The patch of this bacterial peptidylprolyl isomerase that the antibody covers has two characters. One side is an exposed loop where a methionine sits next to an arginine, and the heavy chain does most of its work there. The other is a greasier area lined with leucine, methionine, phenylalanine and histidine, which the light chain leans into. Acidic and basic residues dot the edges, so both charge and grease matter.

The target's sequence: MSQVRASHILLMYKGSMRSTATRSKDEALQQITDLKSQIDSGADFADLARKHSDCPSSRSGGDLGSFGKGQMVKPFEDATYSMEVGHTSGIVETDFGYHLIQRTG

The starting antibody, heavy and light variable domains: VH: EVQLVESGGGLVQPGGSLRLSCAASGFTLSDYIIHWVRQAPGKGLEWVASIKSSLGTTSYADSVKGRFTISADTSKNTAYLQMNSLRAEDTAVYYCARESYTKDYFYLDYWGQGTLVTVSS VL: DIQMTQSPSSLSASVGDRVTITCRASQSIGIELAWYQQKPGKAPKLLIYSATTLQSGVPSRFSGSRSGTDFTLTISSLQPEDFATYYCQQSLWLSPGLITFGQGTKVEIK

Structure prediction before any mutation:
Amino acid sequence: MSQVRASHILLMYKGSMRSTATRSKDEALQQITDLKSQIDSGADFADLARKHSDCPSSRSGGDLGSFGKGQMVKPFEDATYSMEVGHTSGIVETDFGYHLIQRTG
Amino acid sequence: EVQLVESGGGLVQPGGSLRLSCAASGFTLSDYIIHWVRQAPGKGLEWVASIKSSLGTTSYADSVKGRFTISADTSKNTAYLQMNSLRAEDTAVYYCARESYTKDYFYLDYWGQGTLVTVSS
Amino acid sequence: DIQMTQSPSSLSASVGDRVTITCRASQSIGIELAWYQQKPGKAPKLLIYSATTLQSGVPSRFSGSRSGTDFTLTISSLQPEDFATYYCQQSLWLSPGLITFGQGTKVEIK
Repeated sequence: MSQVRASHILLMYKGSMRSTATRSKDEALQQITDLKSQIDSGADFADLARKHSDCPSSRSGGDLGSFGKGQMVKPFEDATYSMEVGHTSGIVETDFGYHLIQRTG
Repeated sequence: EVQLVESGGGLVQPGGSLRLSCAASGFTLSDYIIHWVRQAPGKGLEWVASIKSSLGTTSYADSVKGRFTISADTSKNTAYLQMNSLRAEDTAVYYCARESYTKDYFYLDYWGQGTLVTVSS
Repeated sequence: DIQMTQSPSSLSASVGDRVTITCRASQSIGIELAWYQQKPGKAPKLLIYSATTLQSGVPSRFSGSRSGTDFTLTISSLQPEDFATYYCQQSLWLSPGLITFGQGTKVEIK
């Protein structure tokens, strides 16, 4: 019964899982790094998710709702469970691409 | 034309094993995510497992984790479901299906005819 | 945990009737929904994806709509070949393959 809640920003690259993106893996890493810098400087996470995230959750400011263990890809799960509510992760890589994750519950 | 053909179903005793095959034609299997979905007699659809063979990514429903293994042989354009430690509740028609997607969503656009697995003493 | 509530579980209708089937998602976030038709002894067939988009070759009497977390499949004038079981399907985008189906709605001849 150990549920968490998170929002995220995902940048996919050509060949990542379910990707229609045309950017390279290196370009995705550069861009997610730039977004992390903007967040660290006070930019609104949800606004950046709406503008930039390749996940369908971008329409909801990156919000994924609540989930338990076993529901997300492992690197995403591990990052989310390891951080405190209200915190934003560093750059997390999954088969989908590069993520910034904000734990909201 | 896109086709998926399942085979390998049959009668097996509880605790036994079977290996199902999903032969793909009309597309390159490694370009797509392939799913196994099952349907117990008179019941609804239940997702079982998926594979993106080009990335080596697999996933499993909780009900089959540790017992089933999904794999692919790209040289044969075929996906497999190795089912071990079978139980009565695994009795079902097993379908393989191809995932299609756009940048915002995904769905299962082509399905095979299914192969019946019966687990009974 | 994402759960789909599909209703009704069965219905009886006559040729020419307007038929409505509903799926409700337990959460509004990350919802992608498809509708499938399954005839006895056959594999499911995709009818609608992205909640409202008809798959190629699907008759225009089928339509899909969305209001919040409520998704509706409508058959405007039921035909003999439409007697089947209908399923909605949702997935969690970041799951490598987790897919949830509604329990099904059996449409029977009255």

Residues are numbered straight along each chain. At the start, heavy Ile33, Lys52, Leu55 and Thr57 all meet target Met17, and heavy Glu99 forms a salt bridge with target Arg18. Light Trp93 and Leu94 make the broadest light-chain contacts. Structures and changes in binding alike are computed here, not measured at the bench. Each mutant is built on the template, the best design so far, and replaces it only if predicted to bind better.

Assume heavy p.Ile33Asp and light p.Leu98Thr are introduced together. Is binding to the target predicted to drop? In the template, heavy Ile33, in CDR-H1, packs against target Met17 and Arg18, while light Leu98, late in CDR-L3, rests on target Gln71. Yes, it is predicted to drop, and by a lot. The modelled complex no longer settles into a reliable arrangement, so there are no new contacts to read. Perhaps a short, charged aspartate is a poor stand-in for greasy isoleucine beside Met17, but the two mutations can't be separated. The template stays.

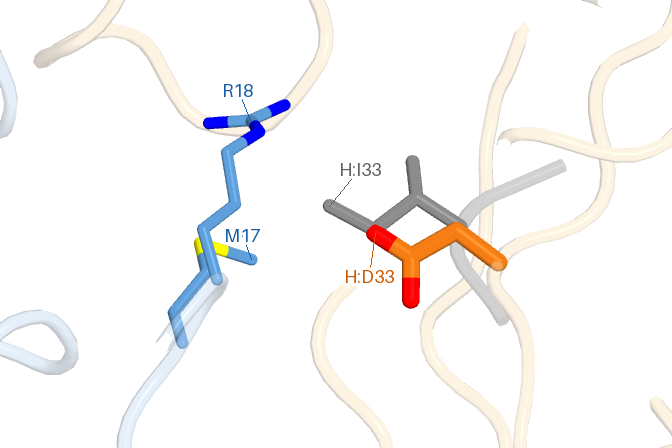
Heavy p.Ile33Asp near target Met17 and Arg18, with the old side chain in gray, the new one in orange and the target's residues in blue. Only one of the repeated predictions is pictured each time, with dashes for its possible hydrogen bonds; the text goes by what most predictions agree on, which may be fewer bonds.

Give me a call on heavy p.Ile33Glu with light p.Ser95Leu: keep, cut, or indifferent? Heavy Ile33 is the residue we have just met; light Ser95, in CDR-L3, makes a backbone hydrogen bond to target Arg18. Indifferent; predicted binding is about flat, and the template is unchanged. Glu33 forms a salt bridge with Arg18, and Leu95 packs on target Gln71 where Ser95 had its hydrogen bond. The attraction between glutamate and arginine may make up for the packing lost at Met17.

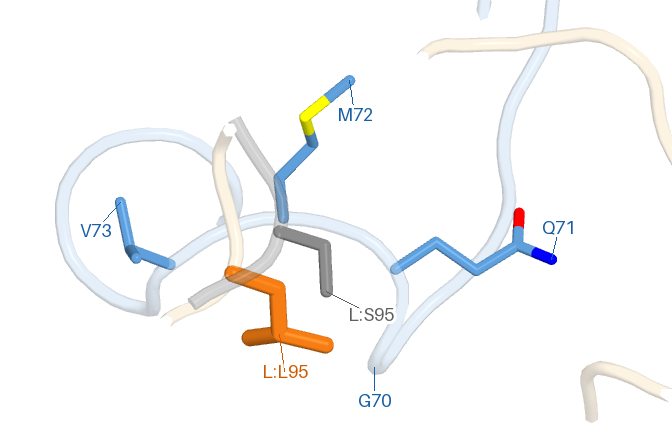
Light p.Ser95Leu, with target Gly70, Gln71, Met72 and Val73.

Would ordering light p.Gly30Ile plus light p.Trp93Phe give me a better binder than I have now? Gly30, in CDR-L1, has no steady contact with the target. Trp93, in CDR-L3, packs on target Met12, Arg18, Cys55 and Pro56 and makes a backbone hydrogen bond to Arg18. Yes, a better binder is predicted, and this mutant becomes the template. Ile30 now packs on target Ser57 and Leu64, while Phe93 keeps all of the tryptophan's contacts and adds target Phe96. A greasy side chain where there was none plausibly helps, though the smaller ring at 93 could matter as much.

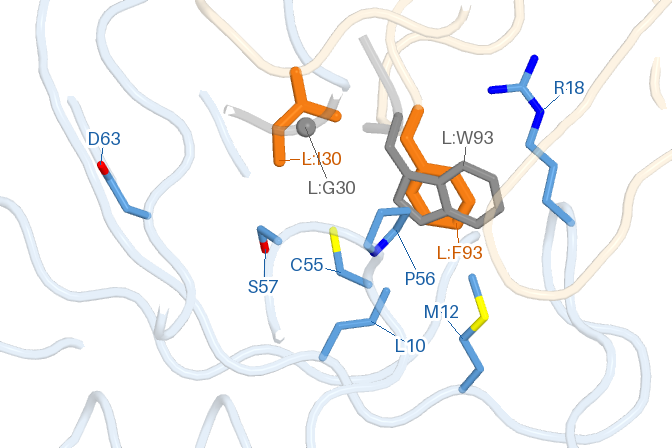
Light p.Trp93Phe and p.Gly30Ile, with target Leu10, Met12, Arg18, Cys55, Pro56, Ser57 and Asp63.

Is complex formation with the target favoured or disfavoured by heavy p.Lys52Arg together with light p.Leu92Arg? Lys52, in CDR-H2, packs on target Met17. Leu92, in CDR-L3, packs on target Gln71 and has a backbone hydrogen bond to Arg18. Disfavoured, according to the prediction, so the template stands. Arg52 still packs on Met17. Arg92 packs on target Met72 and its side chain bonds to the backbone of Ser66, but the bond to Arg18 is gone. Trading a greasy side chain for a charged one may cost more than the new hydrogen bond returns.

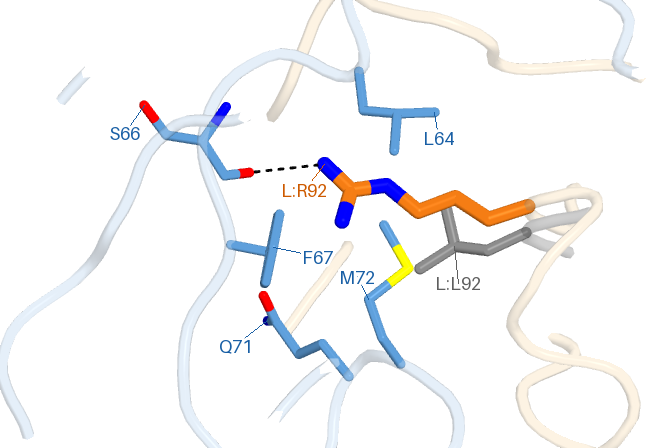
Light p.Leu92Arg, with target Leu64, Ser66, Phe67, Gln71 and Met72.

We are trying to decide which designs to keep, so may I ask whether the mutant with heavy p.Glu99Gln and heavy p.Phe106Tyr should bind the target worse than the template? Both residues are in CDR-H3 and both meet target Arg18: Glu99 through a salt bridge, Phe106 by packing. Yes, it is predicted to bind far worse, and the template is kept. Tyr106 still packs on Arg18, but Gln99 hardly reaches it. Elsewhere, heavy Ile33 and Lys52 lose Met17, and Thr57 loses its hydrogen bond to target Asp95. The likeliest reason is that neutral glutamine can't replace glutamate's charge opposite an arginine.

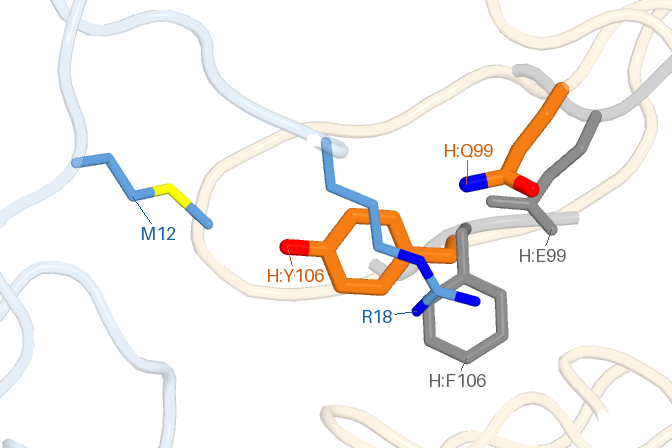
Heavy p.Phe106Tyr and p.Glu99Gln, with target Met12 and Arg18.

Assume light p.Leu94Val, p.Ser95Arg and p.Leu98Val were introduced, all in CDR-L3. Is binding predicted to drop? Leu94 packs on target His8, Leu64, Met72, Phe76, Phe96 and His99, and pairs backbone to backbone with Val73. Ser95's side chain now bonds to the backbone of Gln71, and Leu98 packs on that same glutamine. Yes, predicted to drop, so none of the three is carried forward. Val94 reaches only Cys55, Met72 and Phe96, and its backbone pairing is lost. Arg95 bonds to the backbone of Gly70 and packs on Gln71; Val98 touches nothing steadily. Valine is probably too small to fill leucine's place.

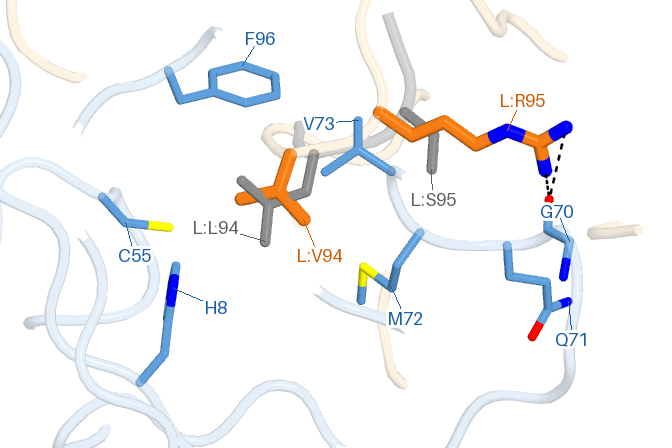
Light p.Leu94Val and p.Ser95Arg, with target His8, Cys55, Gly70, Gln71, Met72, Val73 and Phe96.

What is your call on heavy p.Tyr101Phe with heavy p.Phe106Val: keep, cut, or indifferent? In CDR-H3, Tyr101 packs on target Arg18, Ser19 and Thr20, and Phe106 packs on Arg18. Indifferent; binding is predicted to stay about level, and the template does not change. Phe101 holds on to Ser19 alone, while Val106 still packs on Arg18. It may be that neither the tyrosine's hydroxyl nor a ring at 106 is essential here.

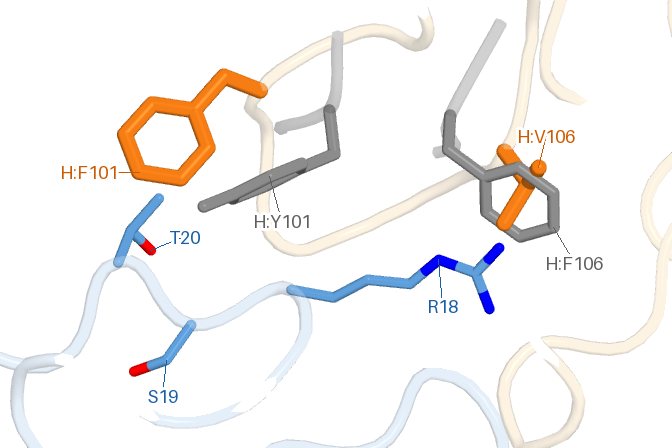
Heavy p.Tyr101Phe and p.Phe106Val, with target Arg18, Ser19 and Thr20.

Would I get a better binder than I have now by ordering heavy p.Thr57Lys, heavy p.Phe106Tyr and light p.Pro96Phe together? Thr57, in CDR-H2, packs on target Met17 and hydrogen-bonds to Asp95. Phe106 packs on Arg18, and light Pro96, in CDR-L3, packs on target Met17 and Phe96. Yes, a far better one is predicted, and all three mutations enter the template. Lys57 forms a salt bridge with Asp95 while still packing on Met17. Tyr106 stays on Arg18, and light Phe96 packs on Met17. Placing a positive charge against Asp95 is a sensible explanation, but no mutant here isolates it from the other two changes.

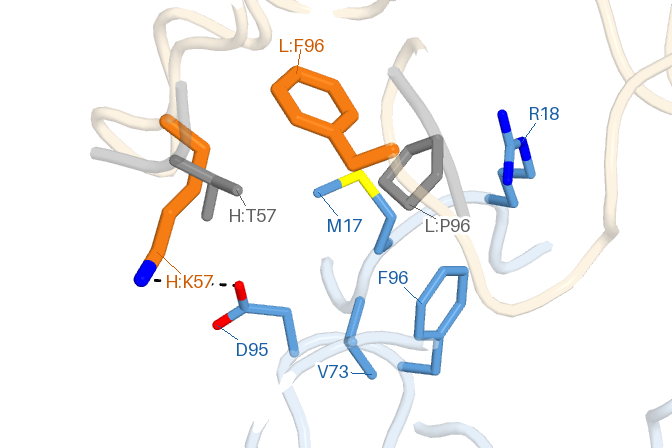
Heavy p.Thr57Lys and light p.Pro96Phe, with target Met17, Arg18, Val73, Asp95 and Phe96.

Is the complex favoured or disfavoured by heavy p.Leu55Tyr plus light p.Phe93Tyr? Leu55, in CDR-H2, packs on target Met17; Phe93 packs on Met12, Arg18, Cys55 and Pro56 and keeps its backbone bond to Arg18. Disfavoured, the model predicts, and the template holds. Yet Tyr55 gains contacts: its side chain bonds to the backbones of Gly15 and Met17, and it packs on Ser16, Met17 and Asp95. Tyr93 loses only its packing on Arg18. These contacts don't really explain the result, though an added hydroxyl at 93 may suit its surroundings poorly.

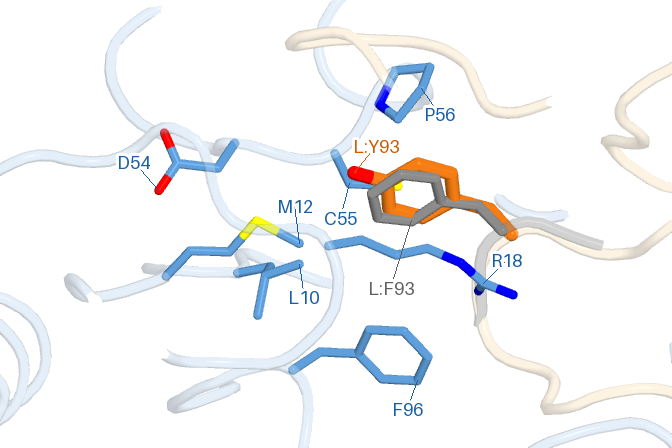
Light p.Phe93Tyr, with target Leu10, Met12, Arg18, Asp54, Cys55, Pro56 and Phe96.

For the keep pile, should the mutant carrying light p.Ser95Thr and light p.Leu98Gly bind the target worse than the template? Ser95 again makes a backbone hydrogen bond to Arg18, and Leu98 now only grazes target Gly70 and Gln71. Yes, worse than the template, by prediction, so both mutations are dropped. Thr95 keeps the same backbone bond, and Gly98 has no steady contact. So little changes at the interface that the contacts leave the result unexplained.

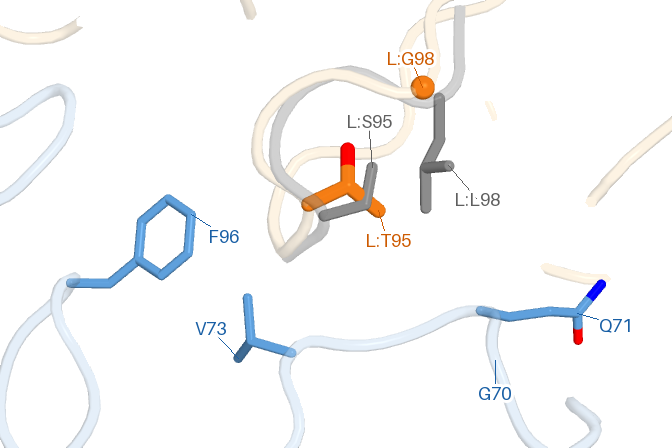
Light p.Ser95Thr and p.Leu98Gly, with target Gly70, Gln71, Val73 and Phe96.

Assume heavy p.Tyr106Phe, light p.Phe93Trp and light p.Phe96Pro were introduced, restoring the starting residue at each position. Is binding predicted to drop? Tyr106 packs on Arg18, Phe93 on Met12, Arg18, Cys55 and Pro56, and light Phe96 on Met17. Yes, predicted to drop steeply, and the template stays put. Phe106 still packs on Arg18. Trp93 loses Cys55 and its backbone bond to Arg18, and Pro96 moves from Met17 to Met72. Light Gln27, Ser28 and Ile30 also lose hydrogen bonds to the target. The bulkier tryptophan may fit less easily at 93, but three changes are tangled together.

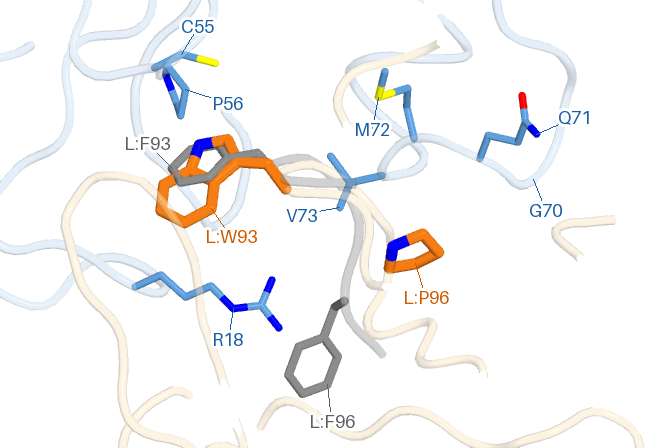
Light p.Phe93Trp and p.Phe96Pro, with target Arg18, Cys55, Pro56, Gly70, Gln71, Met72 and Val73.

Keep, cut, or indifferent: what's your call on heavy p.Leu55Met with heavy p.Glu99Ser? Leu55 packs on Met17, and Glu99 holds its salt bridge with Arg18. Cut; binding is predicted to worsen, and the template is retained. Met55 keeps Met17 and adds Asp95, but Ser99 makes no steady contact. Heavy Ile33 also loses Met17, and heavy Asp104 loses a salt bridge with target Arg59. Losing the negative charge opposite Arg18 is the probable cause.

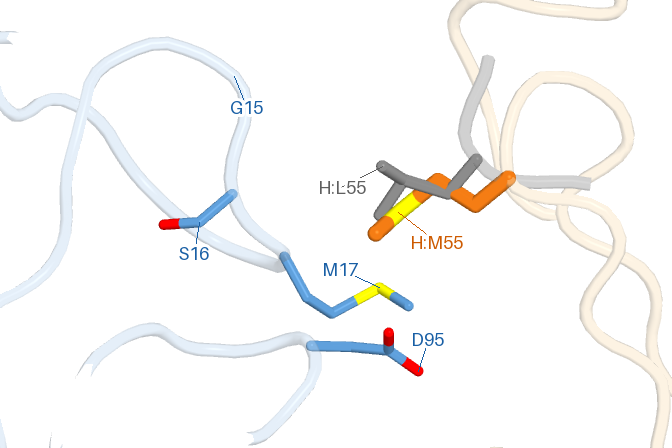
Heavy p.Leu55Met, with target Gly15, Ser16, Met17 and Asp95.

Would heavy p.Tyr101Gly and light p.Ser95Arg, ordered together, give me a better binder? Tyr101 packs on target Arg18 and Thr20, while Ser95 makes its backbone bond to Arg18. No, a worse binder is predicted, and the template remains. Gly101 just brushes Thr20. Arg95 keeps the backbone bond, but light Phe93 no longer packs on Arg18. Glycine has no side chain to replace tyrosine's packing, which may be part of the loss.

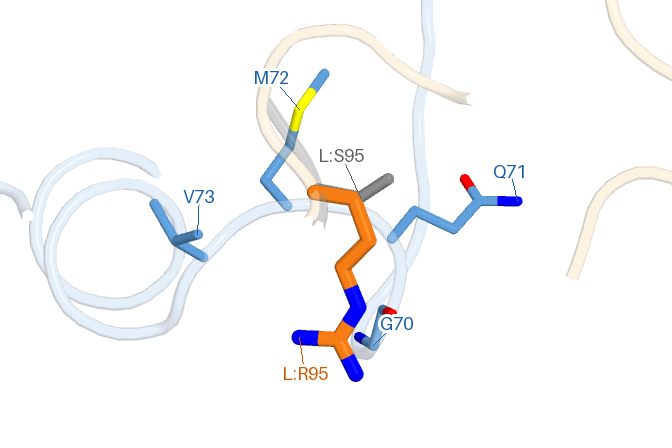
Light p.Ser95Arg, with target Gly70, Gln71, Met72 and Val73.

Is complex formation favoured or disfavoured by heavy p.Tyr101Arg with light p.Ile31Asp? Tyr101 packs on Arg18 and Thr20 as before; Ile31, in CDR-L1, has no steady contact. Favoured, the prediction says, and both mutations join the template. Arg101's side chain bonds to the backbone of target Ser19, and Asp31 forms a salt bridge with target Arg59. Some CDR-L1 contacts disappear, including light Ile29's packing on Phe67. The new pairing of opposite charges at Arg59 probably helps, though Arg101 may share the credit.

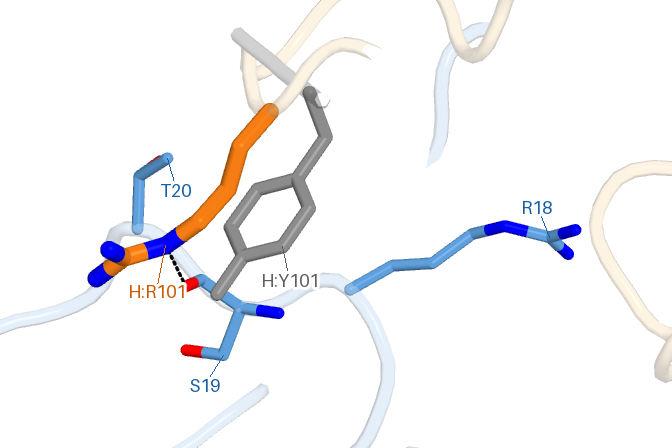
Heavy p.Tyr101Arg, with target Arg18, Ser19 and Thr20.

Next for the keep pile: should the light p.Phe93Tyr, p.Leu94Trp mutant bind worse than the template? Phe93 has its usual contacts with Met12, Arg18, Cys55 and Pro56, and Leu94 packs on His8, Met72, Phe76, Phe96 and His99 while pairing with Val73's backbone. Yes, far worse, by prediction, and the template is untouched. Trp94 gains Leu10 and Leu64 but loses Phe76 and the backbone pairing. Tyr93 keeps its backbone bond but packs only on Cys55 and Pro56. Tryptophan is probably too large for leucine's place.

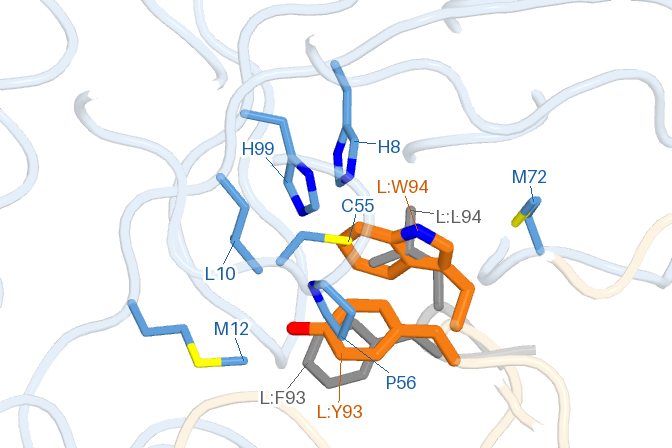
Light p.Leu94Trp and p.Phe93Tyr, with target His8, Leu10, Met12, Cys55, Pro56, Met72 and His99.

Assume heavy p.Lys103Met and light p.Phe93Met were introduced. Is binding predicted to drop? Lys103, in CDR-H3, only skims target Thr20 and Pro56, while Phe93 is packed as before. Yes, predicted to drop, so the template keeps its place. Met103 packs on target Asp54. Met93 keeps the backbone bond and touches Leu10, Met12, Cys55 and Phe96, but gives up its packing on Arg18 and Pro56. Methionine is greasy but lacks an aromatic ring, which may be what this position misses.

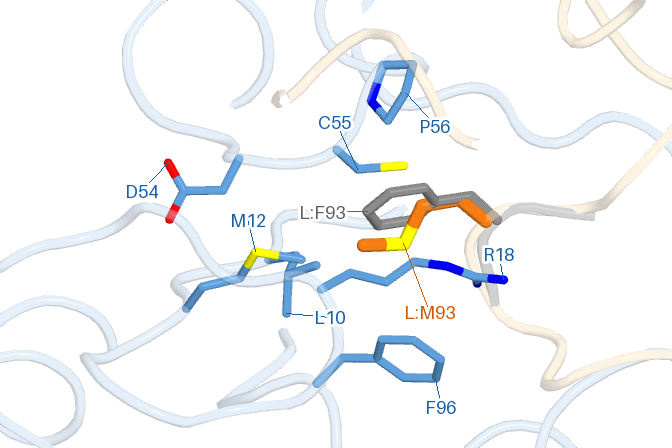
Light p.Phe93Met, with target Leu10, Met12, Arg18, Asp54, Cys55, Pro56 and Phe96.

And heavy p.Asp104Ser with light p.Phe96Val: keep, cut, or indifferent? Asp104, in CDR-H3, lies at the edge of contact with target Arg59, and light Phe96 packs on Met17. Cut; predicted binding worsens greatly, and the template survives. Ser104 does hydrogen-bond to Arg59, but Val96 leaves Met17 and pairs with Gln71's backbone instead. Light Ile2 and Gln27 lose contacts too. Valine is smaller than phenylalanine and probably can't cover Met17 as well.

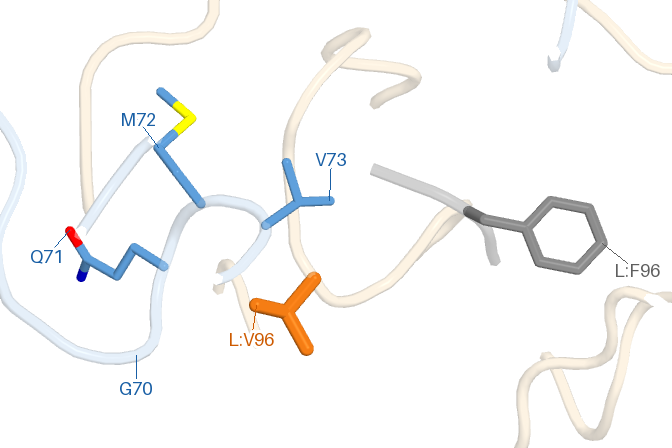
Light p.Phe96Val, with the old binder laid onto the new pose, near target Gly70, Gln71, Met72 and Val73.

Would ordering light p.Phe93Arg and light p.Leu98Val give me a better binder? Phe93 packs on Met12, Arg18, Cys55 and Pro56; Leu98 barely meets Gly70 and Gln71. No, a far worse binder is predicted, and neither mutation is kept. Arg93 retains the backbone bond to Arg18 but packs only on Pro56, and Val98 has no steady contact. Arg93 also lies close to target Arg59, and repulsion between like charges is a plausible reason.

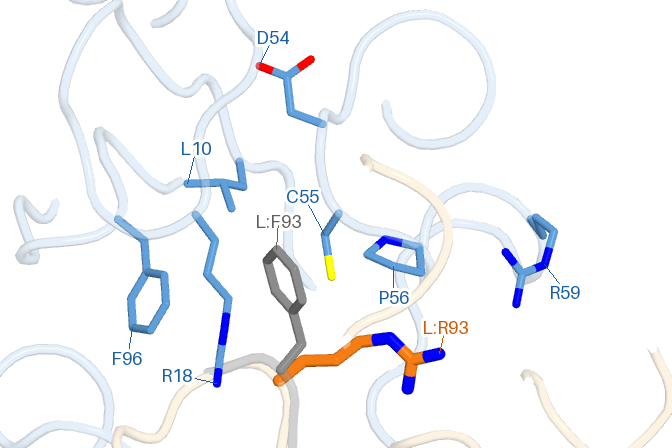
Light p.Phe93Arg, with target Leu10, Arg18, Asp54, Cys55, Pro56, Arg59 and Phe96.

That leaves the mutant with heavy p.Tyr101Arg and light p.Ile31Asp as the best overall, predicted to bind far better than the starting antibody. It also carries heavy p.Thr57Lys and p.Phe106Tyr, and light p.Gly30Ile, p.Trp93Phe and p.Pro96Phe.

The final antibody: VH: EVQLVESGGGLVQPGGSLRLSCAASGFTLSDYIIHWVRQAPGKGLEWVASIKSSLGKTSYADSVKGRFTISADTSKNTAYLQMNSLRAEDTAVYYCARESRTKDYYYLDYWGQGTLVTVSS VL: DIQMTQSPSSLSASVGDRVTITCRASQSIIDELAWYQQKPGKAPKLLIYSATTLQSGVPSRFSGSRSGTDFTLTISSLQPEDFATYYCQQSLFLSFGLITFGQGTKVEIK

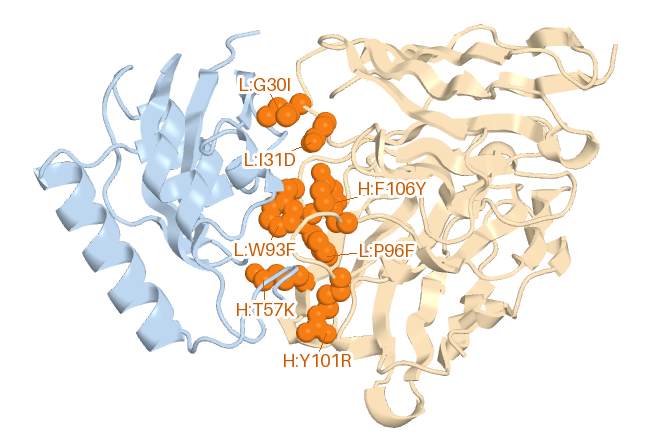
The whole final complex, with the target in pale blue, the binder in pale orange and the side chains that differ from the start as orange spheres.

What does this target want from a binder? The predictions favor a greasy cluster around Met17, with heavy Ile33 and Leu55 on one side and light Phe96 on the other. Leu55 is best left alone, on present evidence, since tyrosine and methionine both appear in weaker mutants. Position 33 tolerates glutamate in one pairing, but aspartate appears in a much weaker one.

Charges should answer the target's own. The predictions favor an acid at heavy 99 for Arg18, and both mutants that lose it fare worse. They also favor lysine at heavy 57 for Asp95 and aspartate at light 31 for Arg59, though each arrived with other mutations. Heavy 101 accepts phenylalanine and does well as arginine, but glycine is a risk. Heavy 106 looks forgiving, as phenylalanine, tyrosine and valine all pack on Arg18.

In CDR-L3, light 93 suits phenylalanine: tyrosine, tryptophan, methionine and arginine all appear in weaker mutants. Light 94 wants leucine, neither smaller nor much larger. Light 92 is better greasy than charged, and light 95 works mostly through its backbone, so there is little to gain by enlarging it. Light 98 touches little, yet every mutant that changes it is predicted to be weaker, so leucine is the cautious choice. Almost all these mutations were tested in company, so each preference is a lead to test alone, and whether any of these antibodies really binds is still unknown.